# Recognition of a Spiroplasma ATP synthase delta subunit by a helical minibinder

The target was subunit delta of the F0F1 ATP synthase from an unclassified Spiroplasma, possibly represented here by a single domain.

Target sequence: MIQNWAWALLKLGQEEKQLDIMSKQSIHLIKLFFEYPRIIDILSTHNLEKQKQRKIIDKIFQDKANDIFVNFFKLLIDRNNFRQVRLILKVFRNLCNERANVFYGIVFSTIKLQQEVIDKIEKKIGKILQQKVELVNKIDLSLIAGIKVKVQDQIFDGSIKGRLLAMKRNIENK

Starting sequence of the 72-residue minibinder: MTEEEEFEEEHEEEFREIYELNKEKFGGDAEFAEILVEVLKEQTHHLVRKGQKEFAREVVKLYKEALEEELQ

Computed backbone of the complex, before any changes:
Amino acid sequence: MIQNWAWALLKLGQEEKQLDIMSKQSIHLIKLFFEYPRIIDILSTHNLEKQKQRKIIDKIFQDKANDIFVNFFKLLIDRNNFRQVRLILKVFRNLCNERANVFYGIVFSTIKLQQEVIDKIEKKIGKILQQKVELVNKIDLSLIAGIKVKVQDQIFDGSIKGRLLAMKRNIENK
Amino acid sequence: MTEEEEFEEEHEEEFREIYELNKEKFGGDAEFAEILVEVLKEQTHHLVRKGQKEFAREVVKLYKEALEEELQ
């Protein structure tokens, strides 16, 4: 059921040549439903008329999400499947990622990085790995300074913590 | 000129040395070395804005010393 809905969404996005935009928007939509889970409850309840639920979709998403998503959410409401929307979007994003051959990772830092800096790191790591790379930034104060990038099984550690640990091992082995 | 920009100019030579050391560590990769220095500079600007200028100096010193030791 969830897989079939996600495949249908992928096909629509492919046909309209909008998968790149939709893949990016799906990240924000998944986050939105995680942060505001009552939206899912309101749009899944049998206590509201479906016409009212469709109007709520328009109010929340009309100018903020691709029209394919808006129409897809209305279809989920009509078929009583909106409660599964978060899982459907996660599978859809995974399908998009498989198609785009994108590696996902984390850049750890002691301060929040500007998106321009994250983009530079993504581009550079992507050149090294010869794959598209997408990073989320997470704060890790234990680094003391610098960054640590983890993508798949690889670590690119330019932090003070990592350097100090390397120094400690060298001293202990002498 | 802001206080954090004055800090950056005061330690310009140390940032340049850190760039070269990072470049050496990462196989001559100038682009990655530049990114690492940019992030370090942003962190020092953040510390200076919070009134932690002496700690920012210690961070720059420690970063350089740790990197020098690692490359020996």

The site on the target combined a helical face, where K120, K124 and K127 lay among aliphatic side chains, with a strand bearing F156 and D157. Loops around T110–L113, I144–I147 and G158–I160 completed it.

All effects described here were computed from the interfaces of predicted structures, and neither structures nor outcomes were measured. Each candidate was made from the best design so far and compared with it, and every substitution was in the binder.

## 1. Y63F

Predicted engagement of the target by the Y63F variant waned sharply. In the binder's third helix, Y63 had rested against target I160 and R163 and formed hydrogen bonds to R163 and the backbone of G158. With phenylalanine, the complex could not be modelled reliably. Since only the hydroxyl was removed, its hydrogen bonds probably helped to position the binder. The starting design was retained.

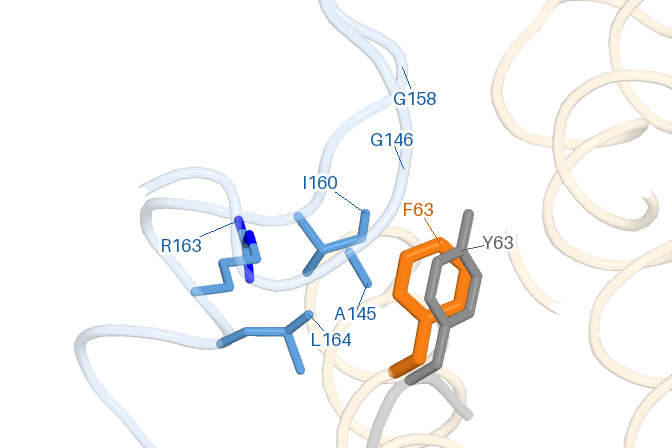
Y63F, with the old side chain in gray, the new one in orange and target residues, including G158, I160 and R163, in blue. Dashes in these pictures mark polar contacts in a single prediction; the text goes by what most predictions agree on, which may be fewer bonds.

## 2. E42L

In the E42L variant, modelled recognition of the target was greatly improved. The glutamate in helix 2 had only grazed target I111, whereas leucine lightly touched both I111 and V117. Elsewhere, binder Y63 gained packing against target G158, and binder V39 lost it against target L113. The new contacts were modest, so the benefit may have come from removing a charge beside a nonpolar patch. This became the best design so far.

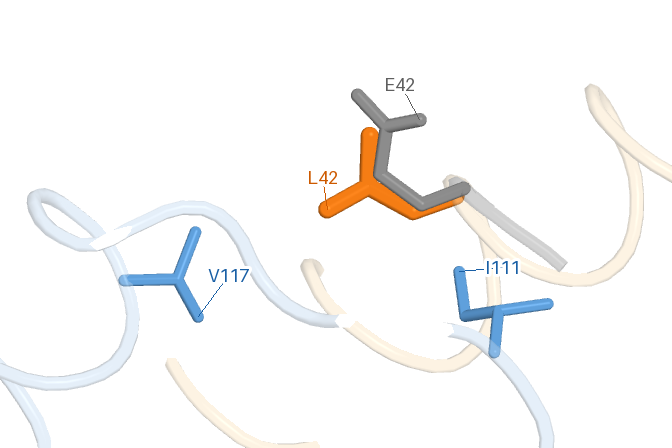
E42L beside target I111 and V117.

## 3. L62F/A66V

L62F/A66V weakened predicted binding. In helix 3, F62 packed against target I160 and L164, where leucine had merely brushed I160. Binder V66 kept alanine's contact with target R163 but exchanged I160 for L164. Added hydrophobic bulk thus brought no net benefit, for reasons the contacts left unclear, and the pair was dropped.

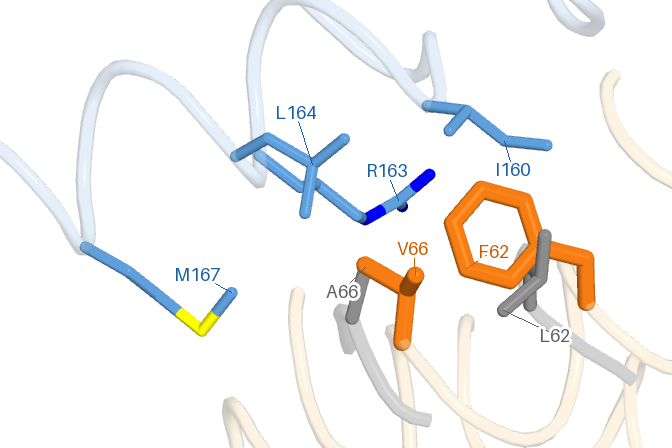
L62F/A66V with target I160, R163, L164 and M167.

## 4. L42F/Y63T

Computed engagement fell steeply with L42F/Y63T. Binder F42 lay against target I111 and Q114, but the short T63 scarcely reached target A145 and I160 and lost the hydrogen bond to the G158 backbone. That loss fitted the lesson of Y63F, although F42 may have shared the blame. Neither substitution was kept.

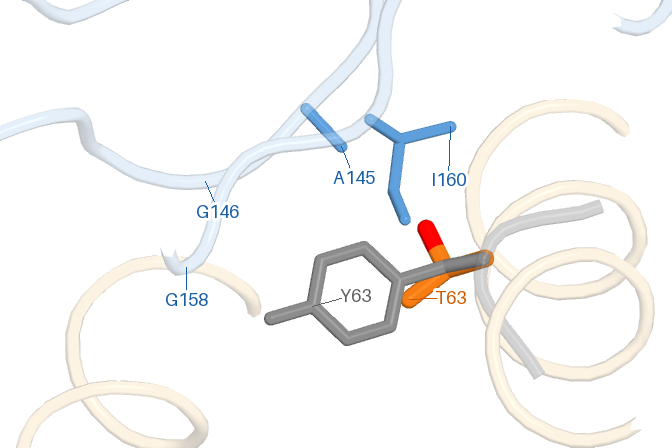
Y63T near target A145, G146, G158 and I160.

## 5. E31W

In the E31W variant, predicted recognition was far poorer than in the best design so far. Binder E31, in helix 2, had formed salt bridges with target K124 and K127. Tryptophan instead spread over K124, I125 and I128, while among other shifts binder K25 lost its hydrogen bond to target D157. Nonpolar contact apparently could not replace charge pairing beside these lysines, and E31 stayed.

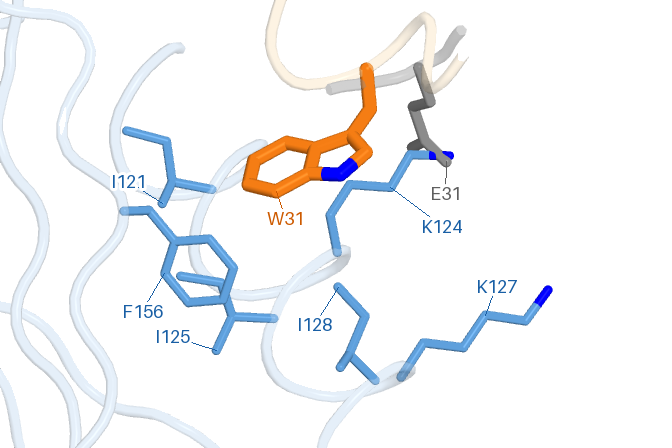
E31W with target K124, I125, K127 and I128.

## 6. E31Q/I35Q

E31Q/I35Q severely weakened modelled binding and left no dependable arrangement of the complex. A neutral glutamine could not reproduce the salt bridges of binder E31. One helical turn away, a second amide replaced I35, which had nestled against target K120, I121 and K124. Either the lost charge or the lost nonpolar surface could have been responsible, and the candidate was discarded.

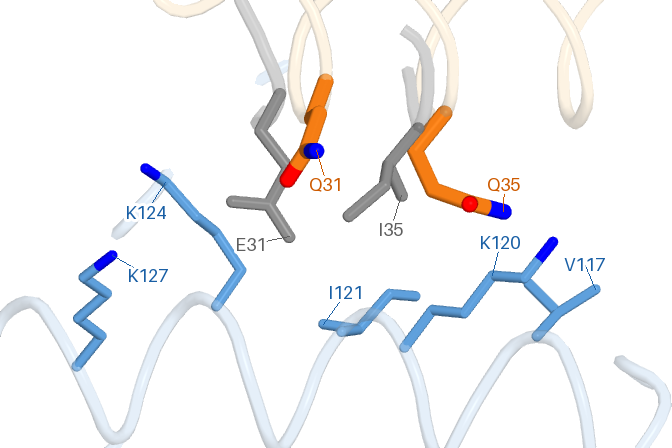
E31Q/I35Q near target K120, I121, K124 and K127.

## 7. Y19H/L62E

Predicted engagement by the Y19H/L62E variant intensified. Position 19, in binder helix 1, made no consistent target contact with either side chain. E62 skirted target I160, as leucine had, and also approached R163, while binder Q43 gained packing against target T110. A glutamate near an arginine may have been electrostatically favorable, but the two substitutions were never separated. Both were carried forward.

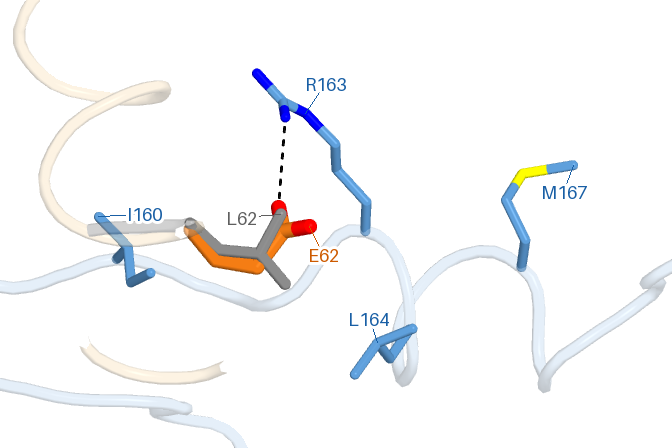
L62E with target I160, R163, L164 and M167.

## 8. Q43A/H46Y

With Q43A/H46Y, computed recognition was much poorer. From helix 2, Q43 had hydrogen-bonded to target T110 and the backbones of I144 and G146. Alanine lost this network and only grazed target I111, against which Y46 packed just as histidine had. The missing amide, able both to donate and to accept hydrogen bonds, seemed the likelier cause. The pair was set aside.

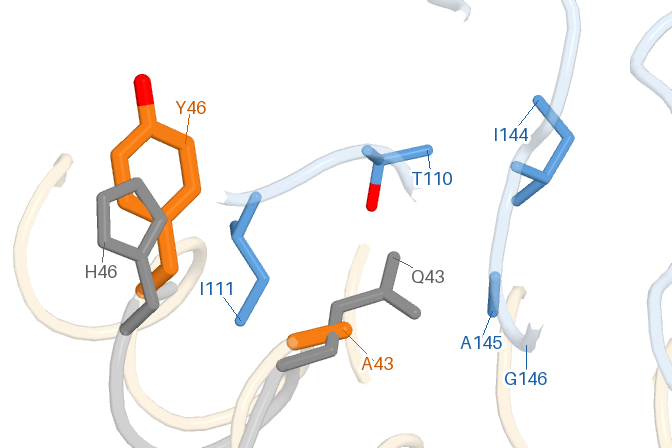
Q43A/H46Y with target T110, I111 and I144–G146.

## 9. I35E/E58I

I35E/E58I greatly weakened predicted binding, and the binder could not be placed with confidence. Binder I35 had leaned on target K120 and K124, whereas E58 in helix 3 had hardly met target L164. Glutamate might seem a natural partner for lysines, but their long hydrocarbon stems may have been better served by isoleucine. The second substitution left that inference open, and neither was adopted.

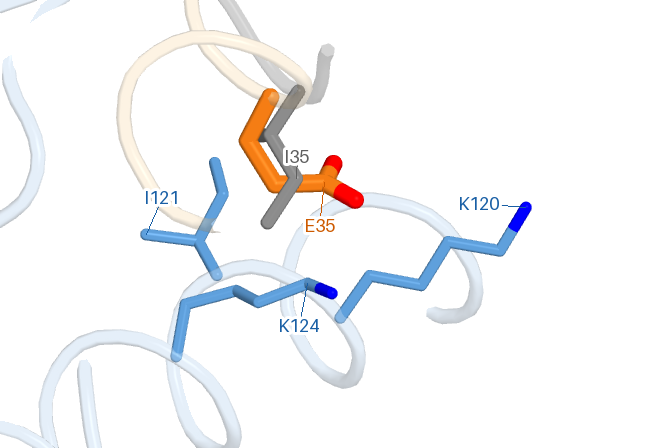
I35E beside target K120, I121 and K124.

## 10. K25H

Modelled engagement by the K25H variant dropped markedly. The helix 1 lysine had hydrogen-bonded to the backbone of target D157, while histidine made only glancing contact with target R163. Binder F26 and Y63 also ceased to pack against target G158, and new contacts elsewhere did not compensate. Lysine, whose reach probably mattered, was retained.

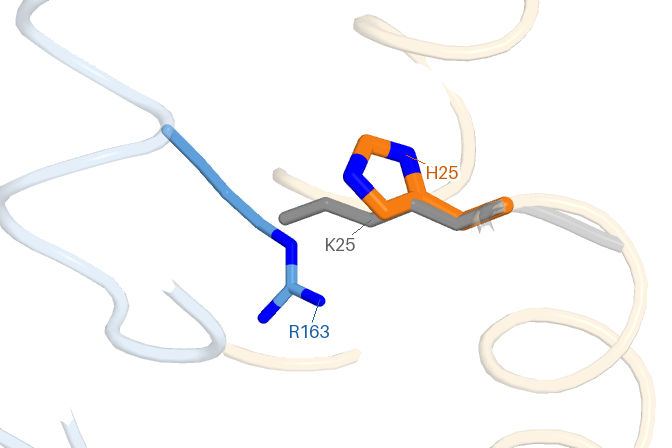
K25H near target R163, with the old binder laid onto the new pose.

## 11. F26K/L42F

In the F26K/L42F variant, predicted recognition was far below that of the best design so far. Binder F26, in a loop, had covered target G158, but lysine found no lasting partner. Binder F42 packed broadly across target I111, L113, Q114 and V117. As in candidate 4, its wider contact accompanied a loss elsewhere, so its own effect remained unknown. Both substitutions were dropped.

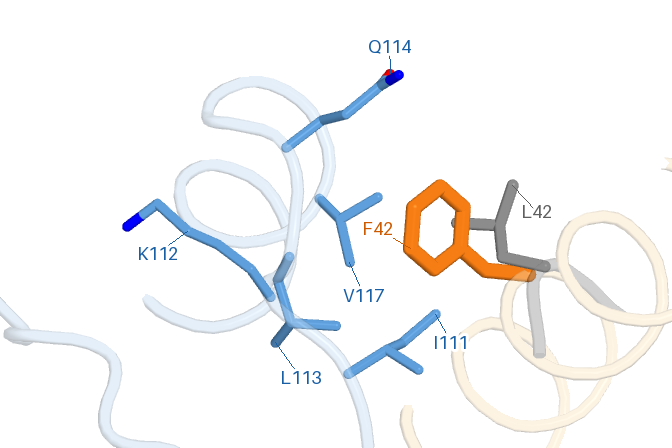
L42F with target I111, L113, Q114 and V117.

## 12. K25N

K25N strongly weakened computed binding and was not kept. Asparagine lost the hydrogen bond to the target D157 backbone. Binder F26 also came away from target G158, and binder F32 from target I125 and F156. Together with K25H, this suggested that polarity alone was insufficient and that the position needed lysine's length, its charge or both.

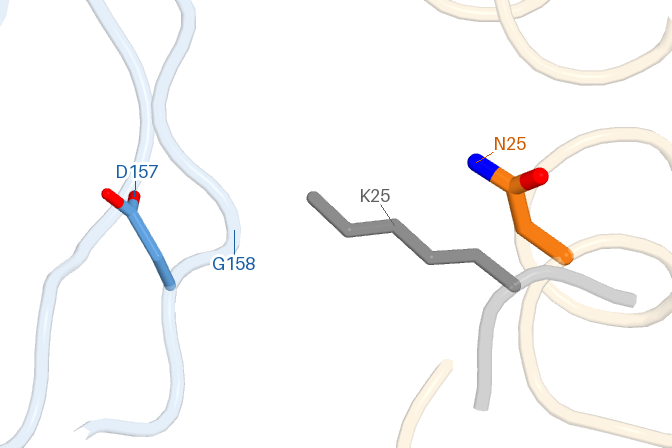
K25N near target D157 and G158.

## 13. H46W

Predicted engagement by the H46W variant persisted essentially unchanged. Tryptophan, like histidine, lay against target I111 from helix 2, suggesting that either ring could serve. Binder F55 and E62 gained contacts with target R169 and L165, respectively, while binder Q43 lost its hydrogen bond to target G146. With no clear gain, H46 remained.

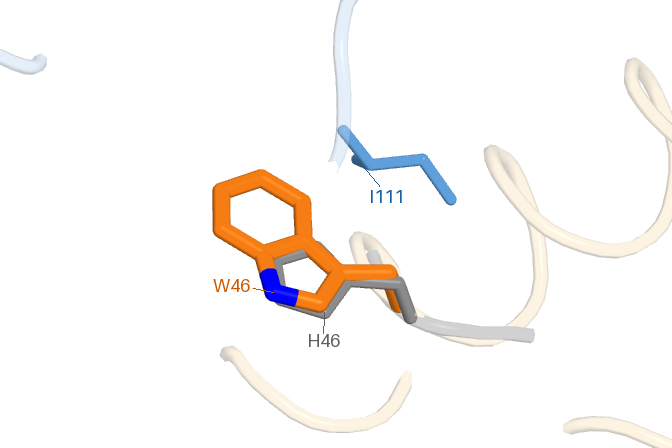
H46W beside target I111.

## 14. F26I/E65D

Modelled recognition was much poorer with F26I/E65D. Isoleucine did not preserve the contact of binder F26 with target G158, and the shorter aspartate in helix 3 lost the salt bridge from E65 to target R163. A flat ring can lie closely over glycine, which might explain why both replacements of F26 lost contact, although neither was tested alone. The pair was discarded.

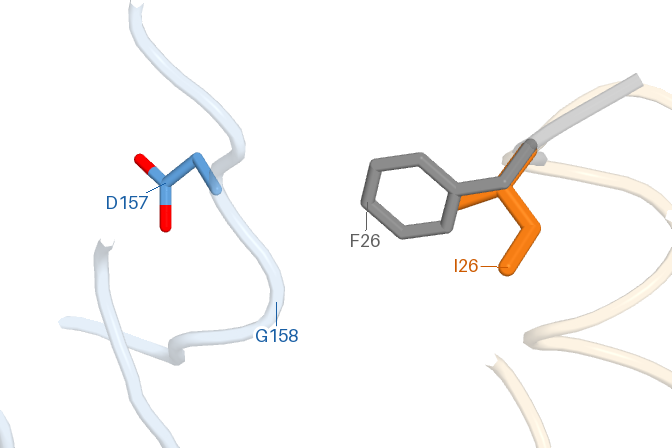
F26I near target D157 and G158.

## 15. E31K/L36Q

E31K/L36Q sharply reduced predicted binding. Binder K31 still touched target K124, but like charges now replaced the salt bridges. In helix 2, Q36 traded leucine's packing against target I147 for a hydrogen bond to that residue's backbone. Charge repulsion and the cost of stripping water from an amide could both have contributed, and neither substitution was retained.

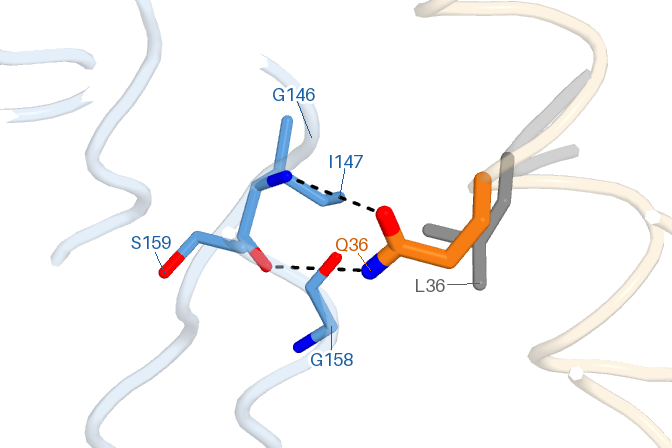
L36Q with target G146, I147, G158 and S159.

## 16. E34A/F55R

Computed engagement by the E34A/F55R variant strengthened. Position 34 in helix 2 had no regular target contact before or after. In helix 3, R55 just reached target I144, where phenylalanine had made no sustained contact. So light a touch did not explain the gain, and neither substitution could be credited alone. Both entered the best design so far.

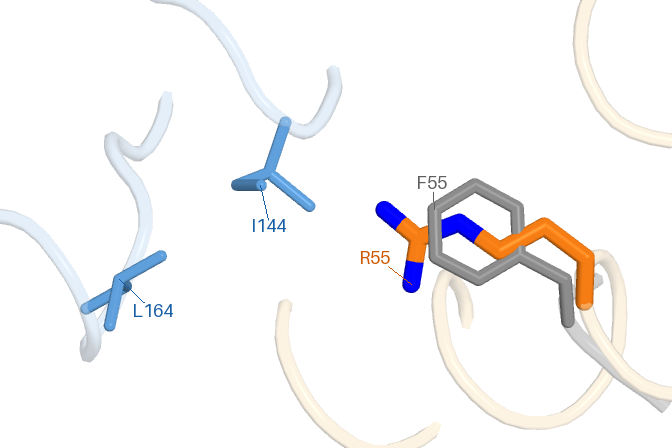
F55R near target I144 and L164.

## 17. Q43Y/V59L

In the Q43Y/V59L variant, predicted recognition was far poorer. Binder Y43 hydrogen-bonded to the backbones of target T110 and G146, and L59 in helix 3 packed against target I144 and A145, which valine had only skimmed. However, glutamine's bond to the I144 backbone disappeared, as did the packing of binder Y63 against target G158. The larger pair may have disturbed the fit despite adding contacts, and it was dropped.

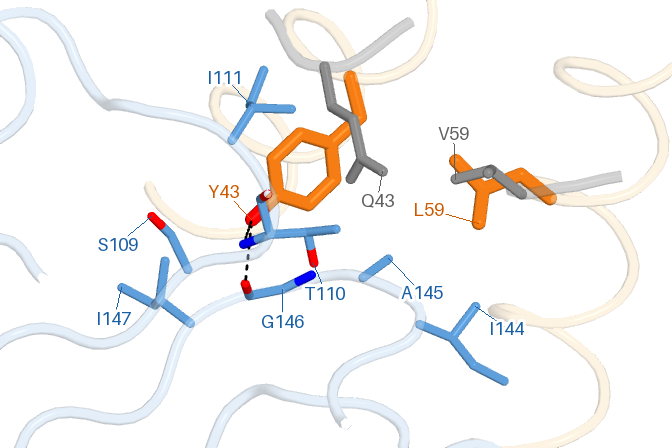
Q43Y/V59L with target T110, I111 and I144–I147.

## 18. D29E/I35A

D29E/I35A greatly weakened modelled binding. The binder's loop residue D29 had formed a salt bridge with target K124, which glutamate lost despite carrying the same charge. Alanine gave up the contacts of binder I35 with target K120 and K124. Side-chain length may have mattered at either position, and neither substitution was kept.

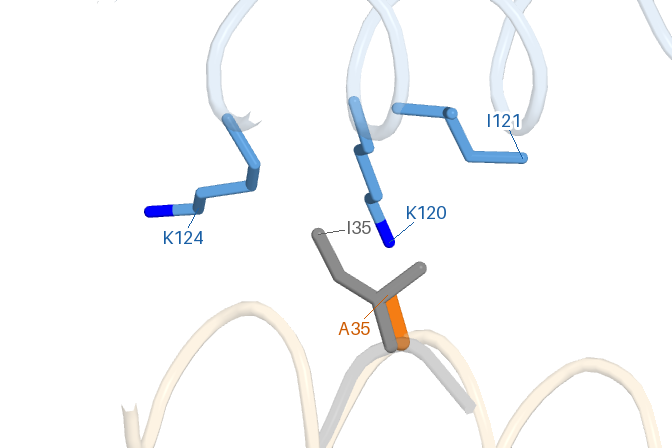
I35A beside target K120, I121 and K124.

## The final design and what the target favored

The best design overall was candidate 16, which carried Y19H/E34A/E42L/F55R/L62E. Its predicted binding was far better than that of the starting design, and its interface was modelled with confidence.

Final sequence: MTEEEEFEEEHEEEFREIHELNKEKFGGDAEFAAILVEVLKLQTHHLVRKGQKERAREVVKEYKEALEEELQ

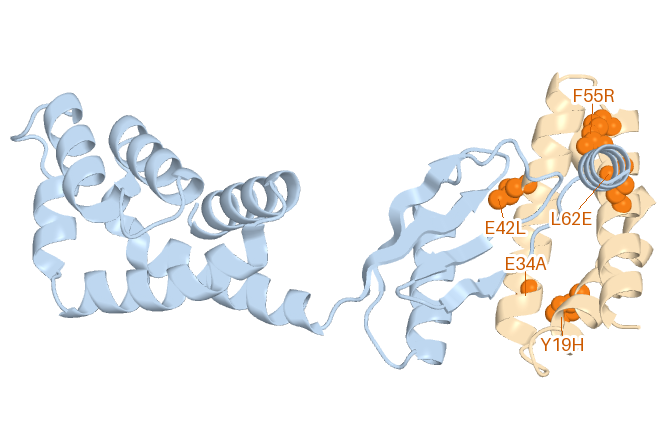
The whole final complex, with the target in pale blue, the binder in pale orange and side chains that differ from the start as orange spheres.

Along the target's lysine-rich helix, the predictions favored a binder that paired acids with hydrophobic packing. Binder D29, E31 and E38 supplied the salt bridges, while F32 and I35 lay against the lysines. Nearby, binder L36 and V39 covered target I147.

At the target's strand and loops, they favored side chains able to hydrogen-bond to backbone: binder K25 to D157, Q43 to I144, and Y63, with its hydroxyl, to G158. Single substitutions gave the clearest support for K25, E31 and Y63, whereas the evidence for F26, D29, I35, L36 and Q43 came from pairs. At the binder's margins, leucine was much preferred to glutamate at 42, either histidine or tryptophan served at 46, and E62 and R55 each belonged to a favorable pair.

The predictions argued against removing the acids facing the lysines, making the hydrophobic core polar, or resizing the side chains that reached target backbone. Extra bulk often added contacts without improving expected binding. Every predicted gain came from positions that had touched the target lightly or not at all, with the central residues left in place.